Minibinder variants against a bacterial methylated-DNA--protein-cysteine methyltransferase

The target is a bacterial methylated-DNA--protein-cysteine methyltransferase.

Target sequence: MVHAVMDSPIGSITLVGADGELSGLYMERQRYAPESYGERDDGAFPDAVEQLTEYFAGTRTEFDLRLAPKGTPFQQQVWAALREVRYGETTTYGELAATIGRPTASRAVGHANGHNPISIVVPCHRVIGTTGSLTGYGGGLPRKRFLLALEAGTPALL

Starting binder sequence: MSEVERLAERLKRAIRAILRGDEEAIREYVEAASEFPEDVARKLLEILAEAVEEARKGKSPEKVRWAAWGSVMLIEDYLEDYRERQQ

Structure prediction before any mutation:
């Protein structure tokens, strides 16, 4: 397992993986980050770095990367459904739960969303509560607001 | 509004003024940042130092905007932690 660190408008981003597959993307503030990322190799993920750079520049709306997130079958199901939420759009925890055939499991879906190991690329930031609940975002509310604003074409934090 | 929230707003005003080209606001940033706990203050001042260095090189204004957003995110992270301790 190796990691690379890149700069971004939301701080340093740590990319984690092996064998050309991305298994983690962690922000400077990350709720469920691992204790270590393995050996540092900033050249390990050139495609991810390029695509994230384009994303933050506003010129890329979809990612074409090999992903290997680790998780339970339920978590994998939630994360797969998350990948279908389009750039610039949002969904709710209840709608996502219905999409995976589990309409009464919105709390469990929220928990799985918060444990997403590959932030941004698996777009957990696009899931919001009907009352504006943002407790499911591991990178913190400021970063979630930035990502949503970027995708809406209005990245004005200030 | 708490004292911490007032301090955060003071820092955000300085950030906005710096982005508009008000060089006097750099002093205001330093003063406000220094009132945060040592570890937060150090990080805020490091962000400013890097932004000033990039501006001296005549590089993309994008780097200055990135520093501004990084400072805001650090402030908001601190406010979230502060509010949780008050719960």

All structures and outcomes here are computed predictions, and none has been checked by experiment.

1. Problem: In the binder's first helix, Ile15 rests against target Leu158. What does mutating isoleucine 15 to serine do? Solution: The modelled interface is about as good as before, and the starting binder remains the parent sequence. Ser15 makes no lasting target contact, and binder Glu76 loses its salt bridge to target Arg145, suggesting that neither interaction is essential.

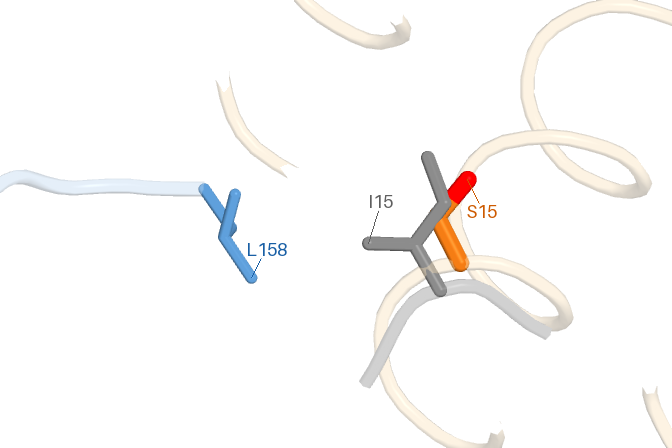
Isoleucine 15 to serine beside target Leu158, with the old side chain gray, the new one orange and the target blue. The close-ups each come from a single predicted structure, whose polar contacts are dashed; the text counts only contacts that most of the models share.

2. Problem: Ala67 and Glu84, in the binder's fourth helix, have no consistent contact with the target. What follows from mutating alanine 67 to arginine and glutamate 84 to arginine? Solution: The modelled interface improves, and both mutations join the parent sequence. Arg67 forms a salt bridge with target Asp7, while Arg84 lies near the similarly charged target Arg29. The new bridge is a plausible reason, but neither mutation is tested alone.

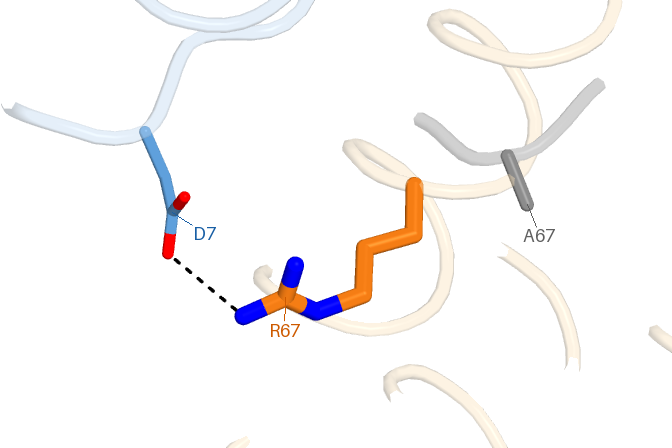
Alanine 67 to arginine, shown with target Asp7.

3. Problem: Binder Met73, in the fourth helix, nestles among target Ile10, Pro142, Arg143 and Phe146. How does methionine 73 to leucine fare? Solution: The variant is a far poorer predicted binder and is dropped. It cannot be placed reliably on the target. Leucine is also hydrophobic, but its shorter, branched chain may not fit where flexible methionine does.

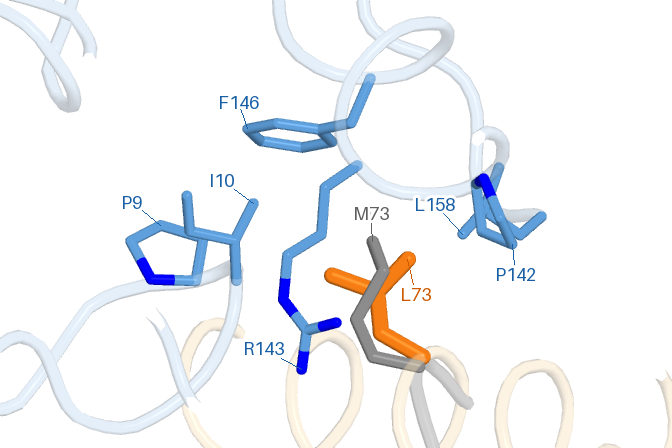
Methionine 73 to leucine among target Ile10, Pro142, Arg143 and Phe146.

4. Problem: In the fourth helix, binder Trp69 touches target Pro9, Phe146, Ala156, Leu157 and Leu158, and Met73 fills the neighbouring site. What happens with tryptophan 69 to glutamate plus methionine 73 to phenylalanine? Solution: The modelled interface deteriorates sharply, so the parent sequence stays. No dependable binding mode emerges. A charge on a nonpolar patch or a rigid ring in methionine's place could be responsible, and this variant cannot separate them.

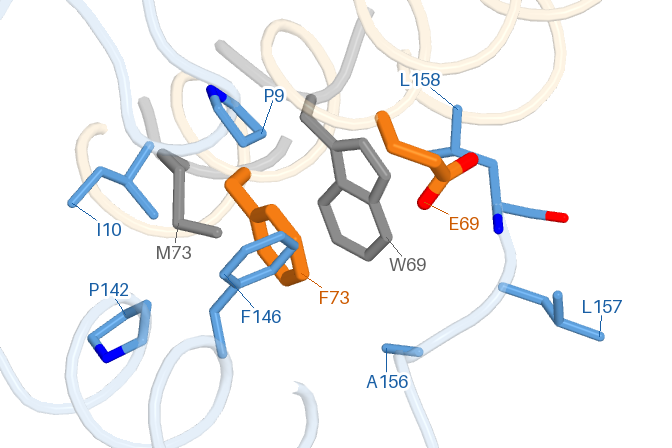
Tryptophan 69 to glutamate and methionine 73 to phenylalanine, overlaid on the parent's pose near target Pro9, Pro142, Phe146 and Leu158.

5. Problem: Binder Trp69 spans target Pro9, Phe146 and Ala156 through Leu158. What is the effect of tryptophan 69 to tyrosine? Solution: This is a much better predicted binder and becomes the parent sequence. Tyr69 keeps the contacts with Pro9, Phe146 and Leu158, and binder Glu80 now meets target Leu141. The smaller aromatic ring may sit more comfortably, though the contacts alone do not explain so large a gain.

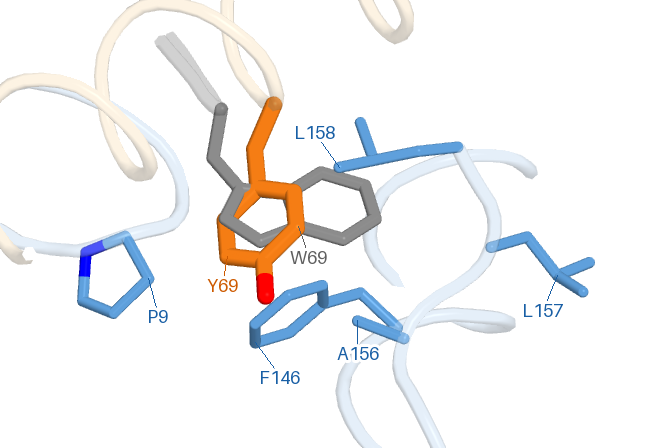
Tryptophan 69 to tyrosine with target Pro9, Phe146, Ala156, Leu157 and Leu158.

6. Problem: Binder Leu19, in the first helix, and Val72, in the fourth, both lean on target Leu158. How do leucine 19 to arginine and valine 72 to isoleucine fare together? Solution: The pair is expected to hurt badly and is discarded. The binder's position becomes uncertain. Either added charge or added bulk could disturb the nonpolar surroundings of Leu158.

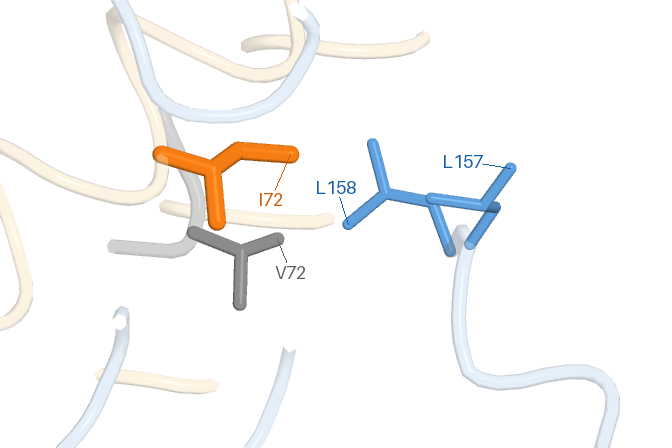
Valine 72 to isoleucine beside target Leu157 and Leu158.

7. Problem: Binder Met73 still contacts target Ile10, Pro142, Arg143 and Phe146. What does methionine 73 to phenylalanine do on its own? Solution: The modelled interface deteriorates greatly, and methionine stays. No trustworthy placement is found. As with leucine, hydrophobicity seems insufficient without the right shape.

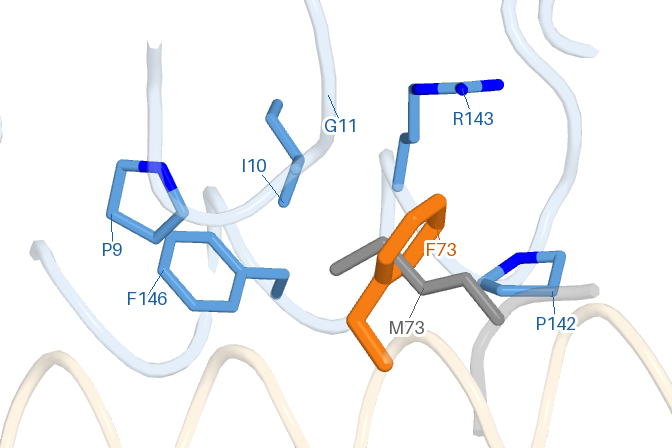
Methionine 73 to phenylalanine among target Ile10, Pro142, Arg143 and Phe146.

8. Problem: Along the fourth helix, binder Met73 sits by target Pro142 and Arg143, while Glu80 touches target Leu141 and forms a salt bridge with target Arg145. What comes of methionine 73 to arginine with glutamate 80 to isoleucine? Solution: A far poorer predicted binder results, leaving the parent sequence unchanged. Its contacts cannot be read with confidence. Arg73 would bring positive charge into a largely nonpolar site beside Arg143, but Ile80 may also contribute.

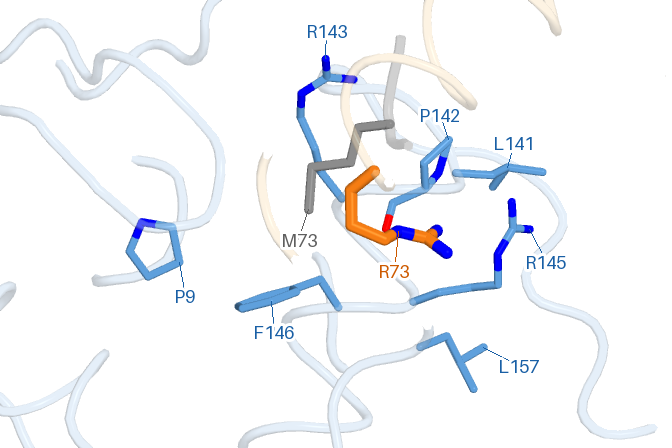
Methionine 73 to arginine, overlaid on the parent's pose near target Pro142, Arg143, Arg145 and Phe146.

9. Problem: Binder Glu80 meets target Leu141 and Arg145. How does glutamate 80 to serine compare? Solution: The mutation is expected to hurt considerably and is not kept. Ser80 only grazes target Arg29. Elsewhere, binder Trp66 gains contact with target Phe56, and binder Asp77 gains a backbone hydrogen bond with Arg29. Small, polar serine may offer too little in place of glutamate, but the cause is uncertain.

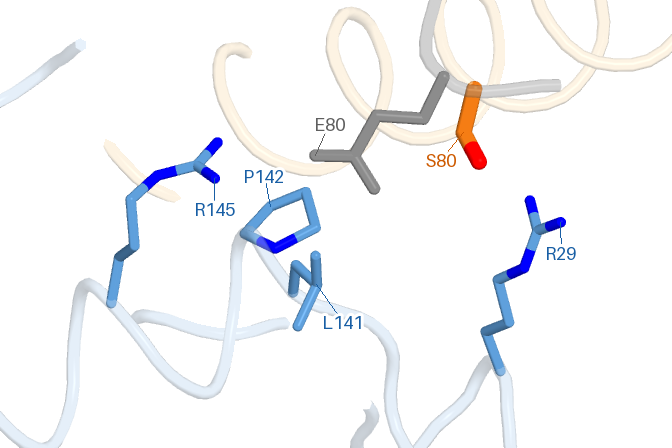
Glutamate 80 to serine with target Arg29, Leu141, Pro142 and Arg145.

10. Problem: Binder Tyr69 lies against target Pro9, Phe146 and Leu158. What does tyrosine 69 to glutamate do? Solution: The modelled interface deteriorates severely, so tyrosine is retained. The binder shifts, leaving Glu69 against target Pro155 and Leu158. Binder Trp66 trades target Asp7 and Ser8 for Phe146, binder Arg16 leaves Leu158, and binder Glu50 approaches the likewise negative Asp7. A carboxylate probably cannot replace an aromatic ring on this hydrophobic patch.

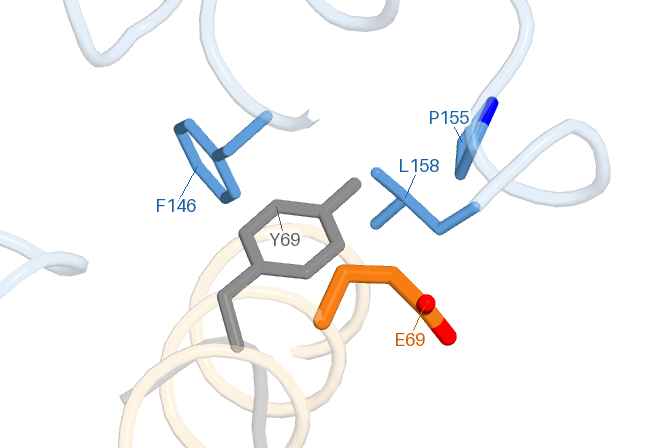
Tyrosine 69 to glutamate near target Phe146, Pro155 and Leu158, with the parent overlaid on the variant's pose.

11. Problem: Binder Glu80 reaches target Leu141 and pairs with target Arg145. What is expected of glutamate 80 to methionine? Solution: This variant is a much poorer predicted binder and is set aside. Met80 settles against target Pro142, while binder Tyr69 and Asp77 lose their packing against target Pro9 and Arg29, respectively. The new contact may come at the expense of fit elsewhere.

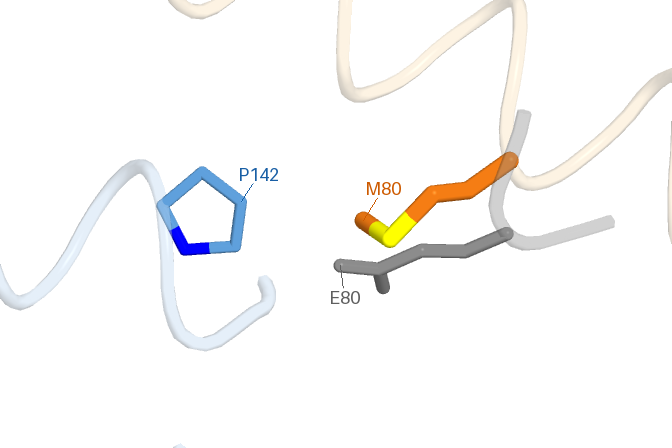
Glutamate 80 to methionine beside target Pro142, with the parent overlaid on the variant's pose.

12. Problem: Binder Arg65, in the fourth helix, only brushes target Leu158. What follows from arginine 65 to glutamate? Solution: The charge reversal is expected to hurt greatly, and the parent sequence stands. The variant has no reliable bound arrangement. The faint original contact does not explain a loss this large.

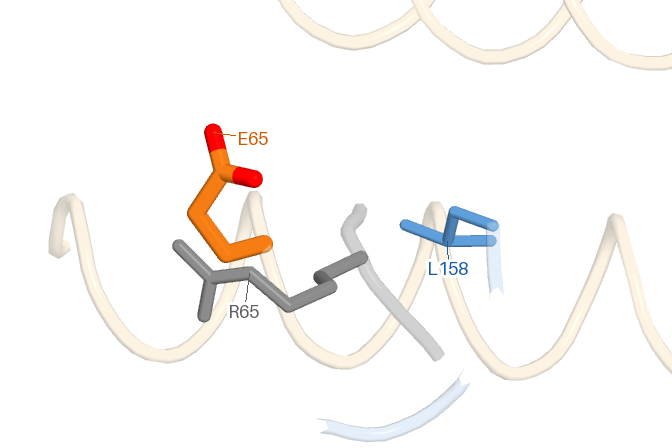
Arginine 65 to glutamate, overlaid on the parent's pose beside target Leu158.

13. Problem: Binder Trp66, in the fourth helix, covers the target loop residues Asp7, Ser8 and Pro9. How does tryptophan 66 to lysine fare? Solution: The modelled interface deteriorates steeply, and tryptophan stays. Where the variant would sit is unclear. Although lysine could in principle pair with Asp7, this loop appears to favor a broad, flat ring.

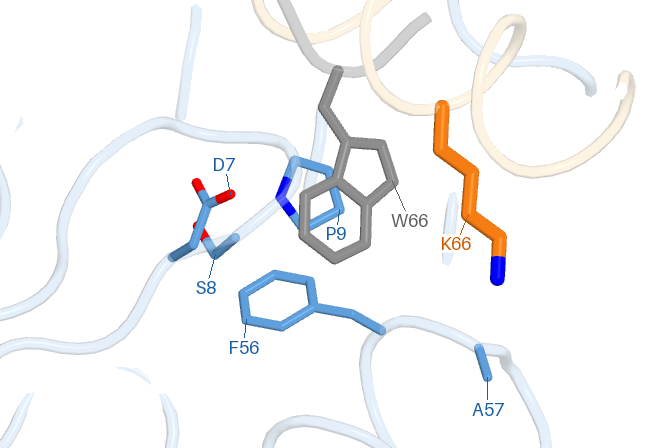
Tryptophan 66 to lysine, overlaid on the parent's pose near target Asp7, Ser8 and Pro9.

14. Problem: Binder Glu80 contacts target Leu141 and bridges to target Arg145. What does glutamate 80 to aspartate change? Solution: Predicted binding is essentially unchanged, and the parent sequence is kept. The shorter Asp80 only skims target Leu141, Pro142 and Arg145. Binder Val72 gains contact with target Leu157, while binder Arg16 loses target Leu158. The salt bridge at position 80 therefore seems dispensable.

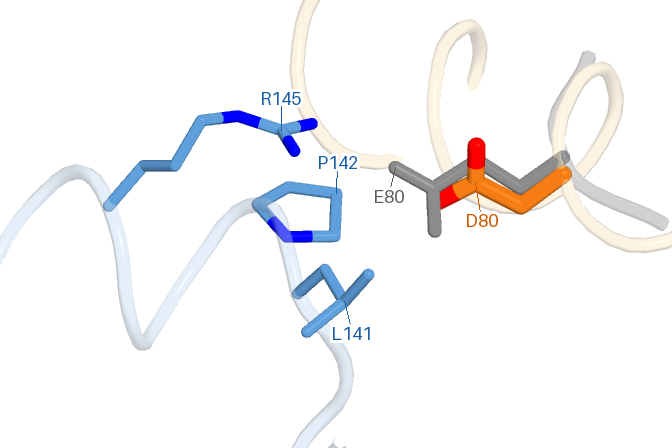
Glutamate 80 to aspartate with target Leu141, Pro142 and Arg145.

15. Problem: With binder Glu80 still engaging target Leu141 and Arg145, what is the effect of glutamate 80 to phenylalanine? Solution: The mutation is expected to help and enters the parent sequence. Phe80 gives up those interactions and makes only glancing contact with target Arg29. The contacts do not account for the improvement.

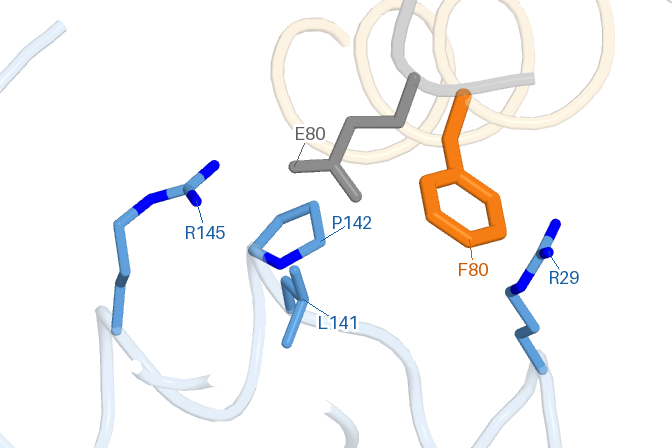
Glutamate 80 to phenylalanine with target Arg29, Leu141, Pro142 and Arg145.

16. Problem: Binder Arg65 makes marginal contact with target Leu158. What happens with arginine 65 to alanine? Solution: The variant is a far poorer predicted binder, so arginine is retained. No convincing placement emerges. Since alanine and glutamate both fare badly, arginine itself seems to matter, for reasons its target contacts do not reveal.

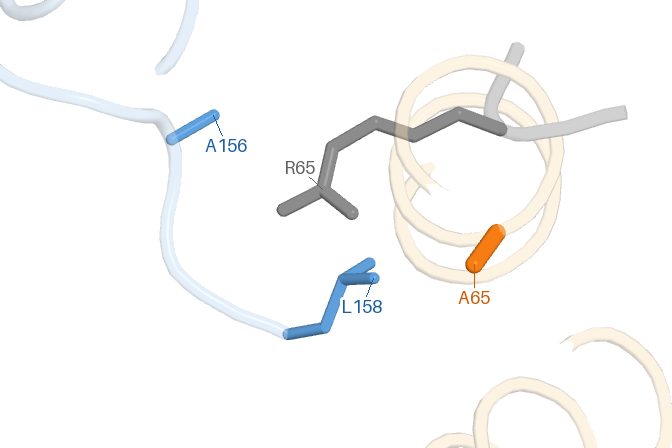
Arginine 65 to alanine, overlaid on the parent's pose beside target Ala156 and Leu158.

The best design overall carries alanine 67 to arginine, tryptophan 69 to tyrosine, glutamate 80 to phenylalanine and glutamate 84 to arginine. It is a far better predicted binder than the start, with a confidently modelled interface.

Final binder sequence: MSEVERLAERLKRAIRAILRGDEEAIREYVEAASEFPEDVARKLLEILAEAVEEARKGKSPEKVRWRAYGSVMLIEDYLFDYRRRQQ

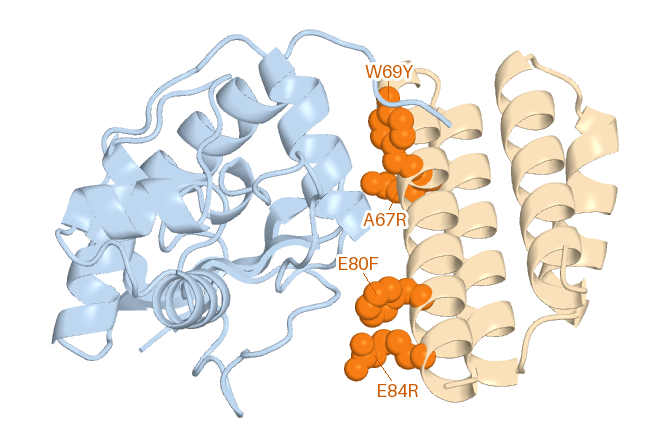
The whole final complex, with the target pale blue, the binder pale orange and side chains that differ from the start as orange spheres.

Against this target, the predictions favor a binder whose fourth helix presents three largely nonpolar side chains. Trp66 lays a broad ring over target Asp7, Ser8 and Pro9. Tyr69, preferred to tryptophan, covers target Pro9, Phe146, Ala156 and Leu158. Slender Met73 fits among target Ile10, Pro142, Arg143 and Phe146. Beside this core, binder Arg16, Leu19 and Ala68 surround target Leu158, with Arg16 also hydrogen bonding to its backbone.

At the edges, the favored design pairs opposite charges. Binder Lys63 and Arg67 meet target Asp7, binder Asp77 meets target Arg29 and Arg143, and binder Asp81 also meets Arg29. The predictions further favor arginine at binder position 65 and phenylalanine at 80, although both scarcely reach the target. Either acidic residue is a lesser option at 80.

The binder changes they disfavor are lysine at 66, glutamate at 69, leucine or phenylalanine at 73, glutamate or alanine at 65, and serine or methionine at 80. Arg19 with Ile72, and Arg73 with Ile80, are also expected to hurt, though these are assessed only as pairs.